# Reading the interface between a minibinder and a putative acetyltransferase

The target is a putative acetyltransferase, or possibly one domain of it. Its binding site combines helices, strands and loops, with hydrophobic patches among charged side chains and exposed backbone.

Target sequence: MVIIRREEGGDLDESAQVTEEAFRSMKQSSHTEQFITNALRRNGLLSVSLVAVDSESNKIIGHVAVSPVTVEGQETKGLFGLGPLSVLPSHQRCGTGSQLVNAALEALRSMSAIGCVVLGNPKFYNRFGFQHTPSLVLGIPGIPQEYFMFIHLDSSAVKPEGTVHYSSAFDATQ

The starting binder has 81 residues and three helices: SEAAKARARSVKFAFLAFLLTIYNVDDDDSKSDNQALKDRMKEIVEEVAAAAKESDPFGSLKKMIELFREFFGVMDELDAQ

Every structure and outcome here comes from computation, not from a laboratory measurement. Each trial changes binder residues and ranks the variant against the reference, the best design so far. Changes carry forward only when a variant becomes the reference.

## Trial 1

Binder Tyr23 has no steady partner, while Glu46 rests on target Met26 and Lys27 and hydrogen-bonds to the Lys27 backbone. Is it true that changing tyrosine 23 to leucine and glutamate 46 to glutamine loosens binding?

No, predicted binding is roughly equal. Leu23 meets target Met26, while Gln46 only grazes Lys27, so gain and loss may cancel.

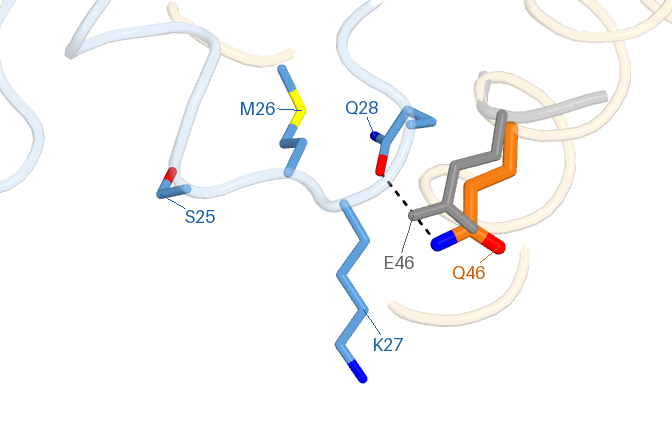
Glutamate 46 to glutamine near target Met26 and Lys27, with the old side chain gray, the new one orange and target residues blue. Each close-up shows one of several predicted models, with close polar atoms joined by dashes; a bond that most other predictions lack is treated as absent in the text.

## Trial 2

Binder Phe15 lies against target Ile140 and Ile143, Thr21 skims the area around target Leu85, and Val45 touches target Met26. Does changing phenylalanine 15 to valine, threonine 21 to proline and valine 45 to tryptophan cost affinity?

Yes, predicted affinity falls, and the variant cannot be placed reliably. Proline may disrupt helix 1, though its effect is not isolated.

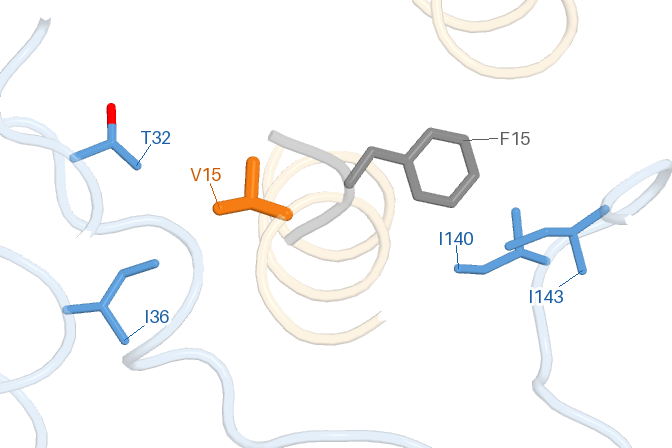
Phenylalanine 15 to valine, overlaid on the reference pose, near target Ile140 and Ile143.

## Trial 3

Binder Ile22 touches target Gly120, Asp28 brushes target Arg93, and Asp79 hydrogen-bonds to target Asn121 beside Lys123. What happens on changing isoleucine 22 to arginine, aspartate 28 to serine and aspartate 79 to leucine?

Predicted binding drops sharply, leaving no trustworthy pose. Crowding a charge into isoleucine's place could be costly, as could removing the aspartates.

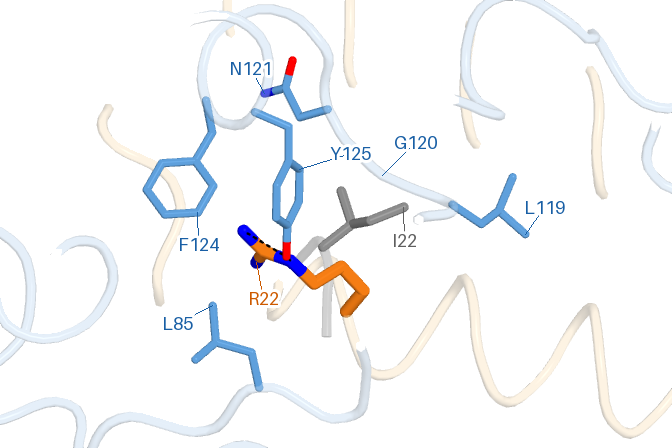
Isoleucine 22 to arginine near target Leu119, Gly120 and Asn121.

## Trial 4

Binder Lys31 sits near the like charge of target Lys123, and Ile65 rests on target Gly142. Does changing lysine 31 to tryptophan and isoleucine 65 to tryptophan destabilize the association?

Yes, the modelled association is less stable, and its geometry is uncertain. A bulky ring may fit poorly against the target's Gly142 loop, but either change could be responsible.

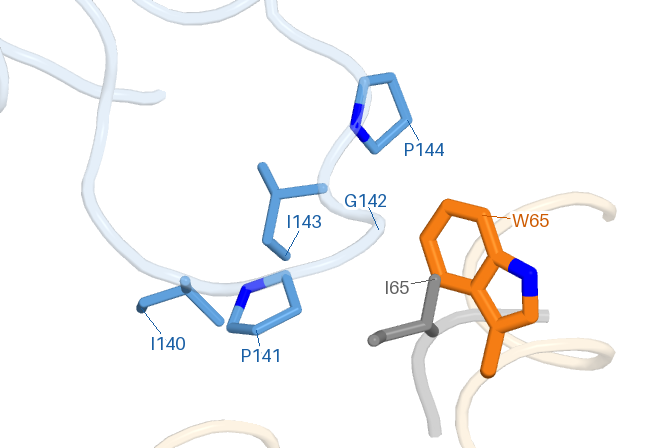
Isoleucine 65 to tryptophan near target Pro141, Gly142 and Ile143.

## Trial 5

Binder Thr21 makes only glancing contacts, and Lys42 leans on target Met26. Would changing threonine 21 to asparagine and lysine 42 to glycine help or hurt?

Neither, really, in the prediction. Asn21 hydrogen-bonds to the target's Leu85 backbone. Losses may offset this: Gly42 leaves Met26, and binder Asn24 loses its bond to the target's Val87 backbone.

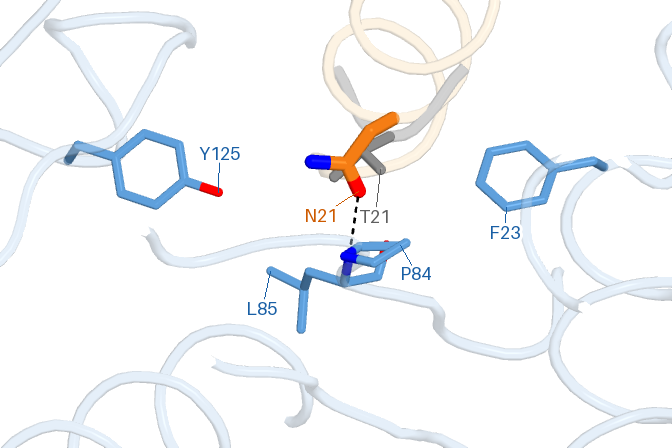
Threonine 21 to asparagine near target Pro84 and Leu85.

## Trial 6

Binder Phe13 touches target Asp171 and Thr173, and Lys31 remains near target Lys123. Does changing phenylalanine 13 to methionine and lysine 31 to arginine tighten binding?

No, computed binding is essentially unchanged. Met13 still touches target Asp171 and Arg31 keeps the positive charge, so the chemistry probably differs little.

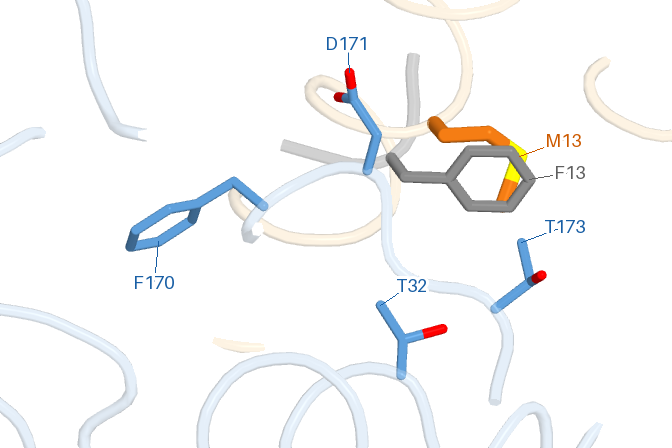
Phenylalanine 13 to methionine near target Asp171 and Thr173.

## Trial 7

Binder Tyr23 lacks a stable contact, whereas Met75 lies against target Asn121 and Tyr147. Is it true that changing tyrosine 23 to arginine and methionine 75 to glutamine weakens binding?

True, the variant is predicted to bind less tightly. No dependable pose emerges, though polar glutamine may be a poor substitute for methionine's packing.

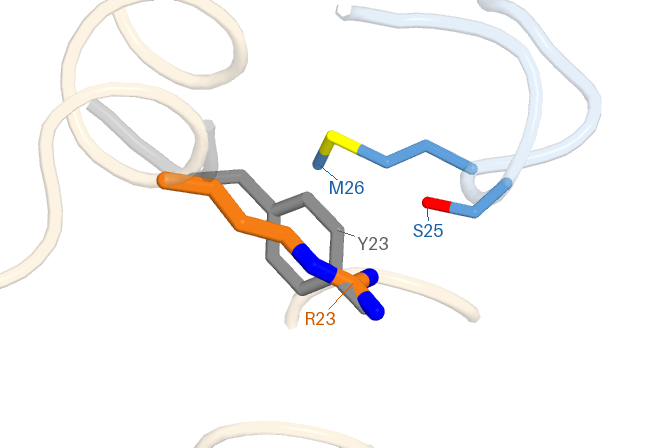
Tyrosine 23 to arginine near target Ser25 and Met26.

## Trial 8

Binder Val25 touches target Leu85 and Phe124, Asp29 has no steady partner, and Asp76 hydrogen-bonds to target Tyr147. Does changing valine 25 to alanine, aspartate 29 to leucine and aspartate 76 to serine cost affinity?

No, predicted affinity is preserved. Ala25 keeps target Leu85, while Leu29 and Ser76 hardly reach the target. New hydrogen bonds from the binder's backbone to target Arg93 and Tyr147 may compensate.

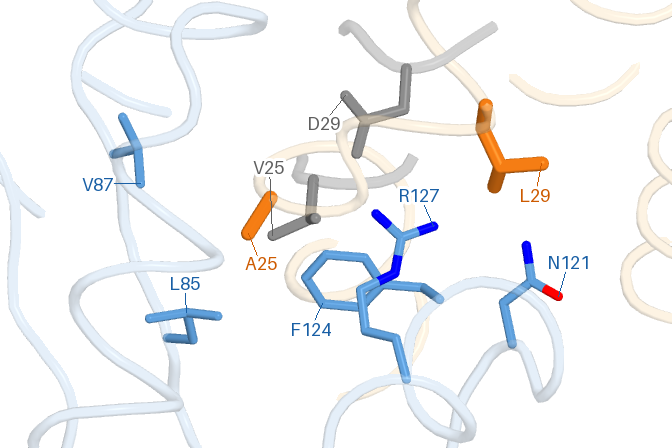
Valine 25 to alanine and aspartate 29 to leucine near target Leu85, Asn121 and Phe124.

## Trial 9

Binder Ala14 only just reaches target Phe170. What happens on changing alanine 14 to glutamine?

Predicted binding increases, and this variant becomes the reference. Gln14 packs against target Ile140 and Phe170 and hydrogen-bonds to Asp171. The longer side chain probably fills space that alanine leaves empty.

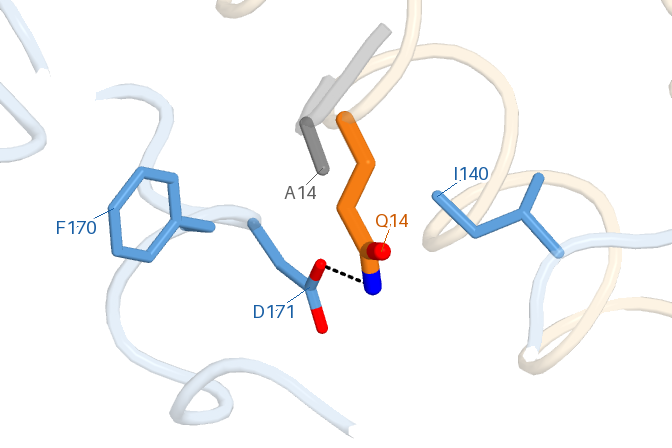
Alanine 14 to glutamine near target Ile140, Phe170 and Asp171.

## Trial 10

Binder Arg7 hydrogen-bonds to the target's Gly139 backbone. Does changing arginine 7 to tyrosine make the association less stable?

No, computed stability is about the same. Tyr7 merely brushes target Pro141, and binder Gln14 loses its bond to target Asp171, suggesting that neither hydrogen bond is essential.

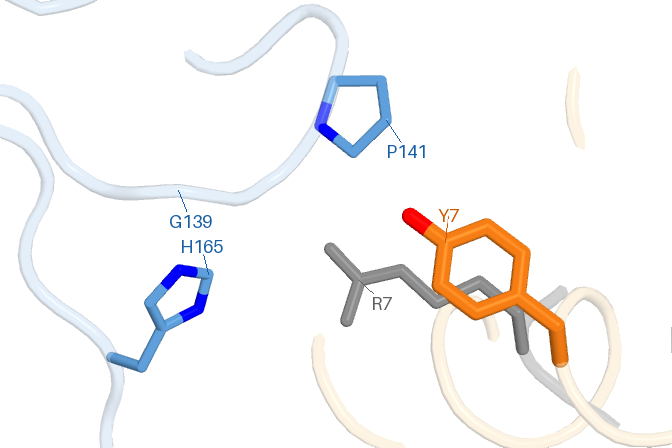
Arginine 7 to tyrosine near target Gly139 and Pro141.

## Trial 11

Binder Phe13 contacts target Asp171 and Thr173, and Leu20 lies against target Phe23 and Glu33. Would changing phenylalanine 13 to alanine and leucine 20 to lysine help or hurt?

It helps predicted binding, and both changes enter the reference. Ala13 still touches target Asp171. Lys20 keeps the packing on target Phe23 and adds a salt bridge to Glu33 and a hydrogen bond to the Ser30 backbone. Its hydrocarbon stem and charged tip seem suited to this mixed patch, though neither change is tested alone.

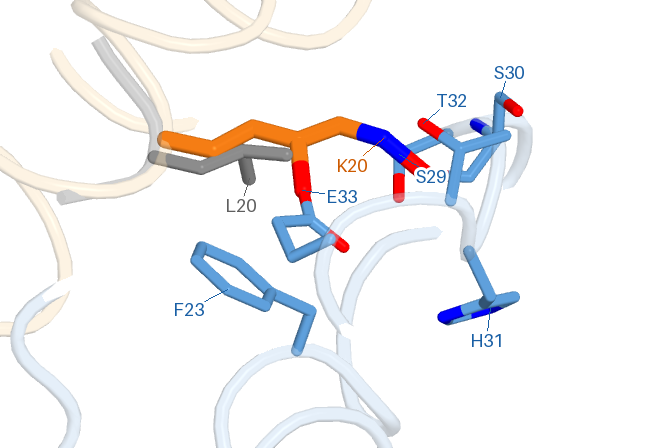
Leucine 20 to lysine near target Phe23, Ser30 and Glu33.

## Trial 12

Binder Phe15 rests on target Ile140 and Ile143. Does changing phenylalanine 15 to leucine tighten binding?

Yes, predicted binding is far tighter, giving a new reference. Leu15 packs against target Ile140, and binder Ala49 now meets target Gln28. The contacts do not explain so large a gain; perhaps leucine fits this loop more easily than a rigid ring.

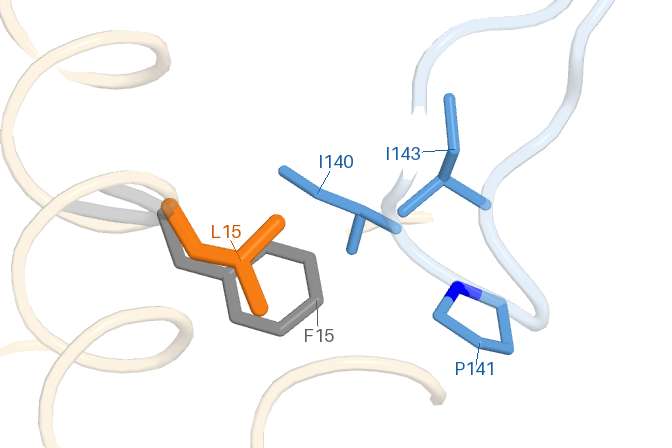
Phenylalanine 15 to leucine near target Ile140 and Ile143.

## Trial 13

Binder Val11 touches target Ile140, and Tyr23 now touches target Met26. Is it true that changing valine 11 to tyrosine and tyrosine 23 to valine loosens binding?

No, modelled binding is tighter, and the variant becomes the reference. Tyr11 covers target Ile140 and Pro141 and hydrogen-bonds to the Gly139 backbone, while Val23 keeps target Met26. Tyrosine's broad ring and hydroxyl make position 11 the likelier contributor, without proving it.

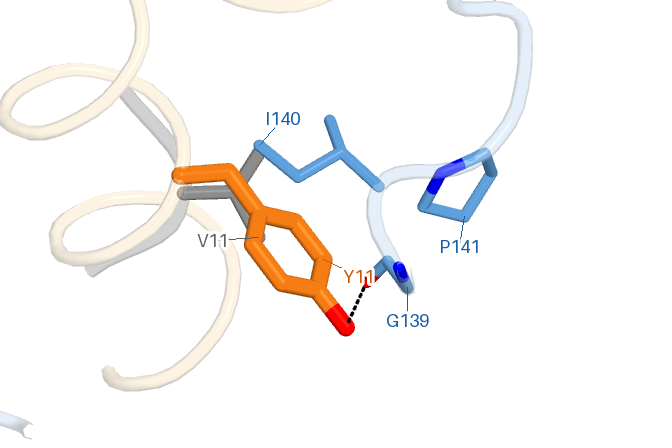
Valine 11 to tyrosine near target Gly139, Ile140 and Pro141.

## Trial 14

Binder Val23 touches target Met26, Asp27 grazes target Gln92 and Arg93, and Phe68 contacts target Leu119 and Ile143. Does changing valine 23 to tyrosine, aspartate 27 to methionine and phenylalanine 68 to valine cost affinity?

No, predicted affinity rises, and all three join the reference. Tyr23 keeps target Met26, while Met27 and Val68 make only faint contacts. Elsewhere, binder Phe18 reaches target Ile140 and Lys42 hydrogen-bonds to target Ser25, so the benefit may be indirect.

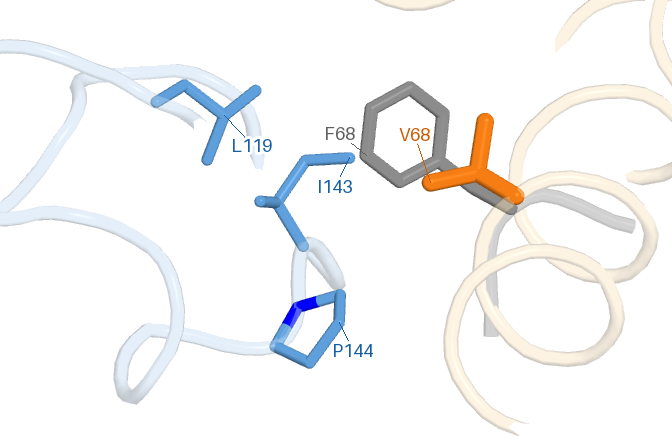
Phenylalanine 68 to valine near target Leu119, Ile143 and Pro144.

## Trial 15

Binder Thr21 now rests on target Leu85. Asp28 contacts target Val87 and Gln92 and bonds to the Arg93 and Gly97 backbones, while Asp33 forms a salt bridge with target Arg93. What happens on changing threonine 21 to isoleucine, aspartate 28 to glycine and aspartate 33 to threonine?

Predicted binding decreases. Ile21 meets target Pro84, Gly28 keeps only a backbone bond to target Arg93, and Thr33 has no lasting contact. Removing both carboxylates near this positively charged loop is a plausible cause.

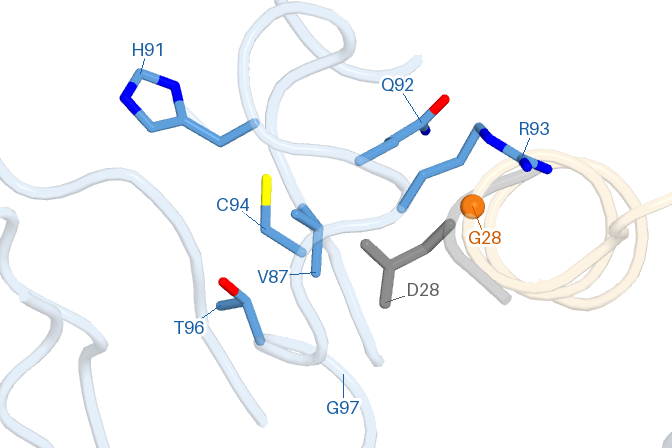
Aspartate 28 to glycine near target Gln92, Arg93 and Gly97.

## Trial 16

Binder Asp33 pairs with target Arg93, and Met75 contacts target Asn121 and Tyr147. Does changing aspartate 33 to serine and methionine 75 to valine destabilize the association?

Yes, the computed association is far less stable. Neither new residue holds the target steadily, and the pose shifts, possibly because separate anchors disappear together.

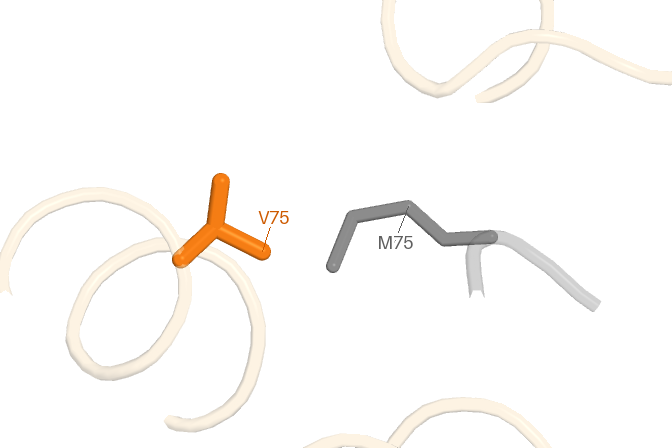
Methionine 75 to valine, with the reference binder overlaid on the new pose and no target residue near enough to draw.

## Trial 17

Binder Phe18 nestles among target Leu119, Ile140, Tyr166 and Phe170. Would changing phenylalanine 18 to valine help or hurt?

It hurts predicted binding. Of those target partners, Val18 keeps only Leu119, so it is probably too small to fill the hydrophobic pocket.

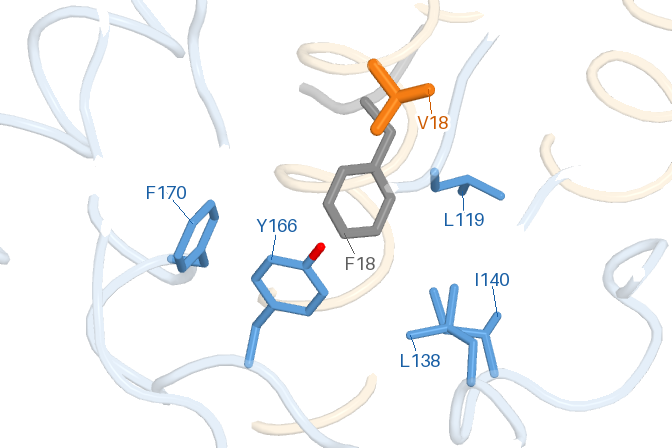
Phenylalanine 18 to valine among target Leu119, Ile140, Tyr166 and Phe170.

## Trial 18

Binder Ile22 touches target Leu119 and Gly120, Tyr23 touches target Met26, and Phe72 spans target Leu119, Pro144 and Tyr147. Does changing isoleucine 22 to serine, tyrosine 23 to leucine and phenylalanine 72 to leucine tighten binding?

No, predicted binding is much weaker. Ser22 and Leu23 scarcely reach their partners, and Leu72 loses target Leu119. Since Leu23 is tolerated in trial 1, thinner packing around target Leu119 seems the likelier cause.

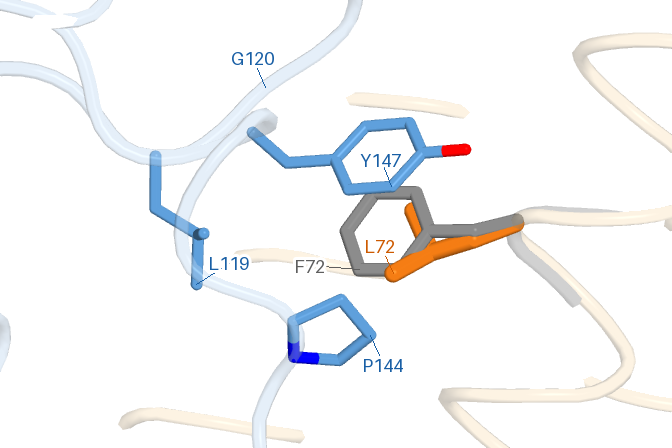
Phenylalanine 72 to leucine near target Leu119, Pro144 and Tyr147.

## What this target wants from a binder

The best design is the variant from trial 14: SEAAKARARSYKAQLLAFLKTIYNVDMDDSKSDNQALKDRMKEIVEEVAAAAKESDPFGSLKKMIELVREFFGVMDELDAQ

It ranks far above the start and has a confidently predicted interface. It differs from the start by Tyr11, Ala13, Gln14, Leu15, Lys20, Met27 and Val68.

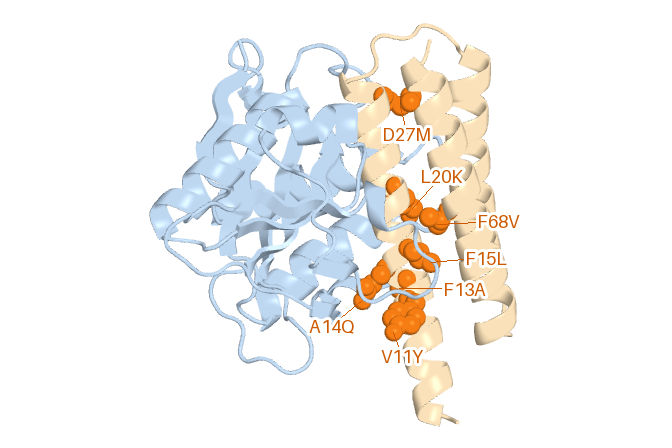
The final complex, with the target pale blue, the binder pale orange and side chains that differ from the start as orange spheres.

The predictions favor hydrophobic side chains sized to their surroundings on helix 1: a large ring at 18 for the pocket between target Leu119 and Phe170, but leucine at 15 beside target Ile140. They also favor glutamine's reach at 14. Single changes support all three choices.

With less certainty, grouped changes favor tyrosine at 11 against the target's Gly139 loop, lysine at 20 beside target Glu33, and aspartates at 28 and 33 near target Arg93. They also favor keeping binder Ile22, Phe72 and Met75 over the target surface around Leu119 and Tyr147. Binder positions 7, 13 and 23 appear more forgiving.

The predictions argue against shrinking binder Phe18 and, more tentatively, against proline within helix 1, polar or charged residues at 22, tryptophan at 65, a short or polar residue at 75, and removing the acidic side chains that face target Arg93.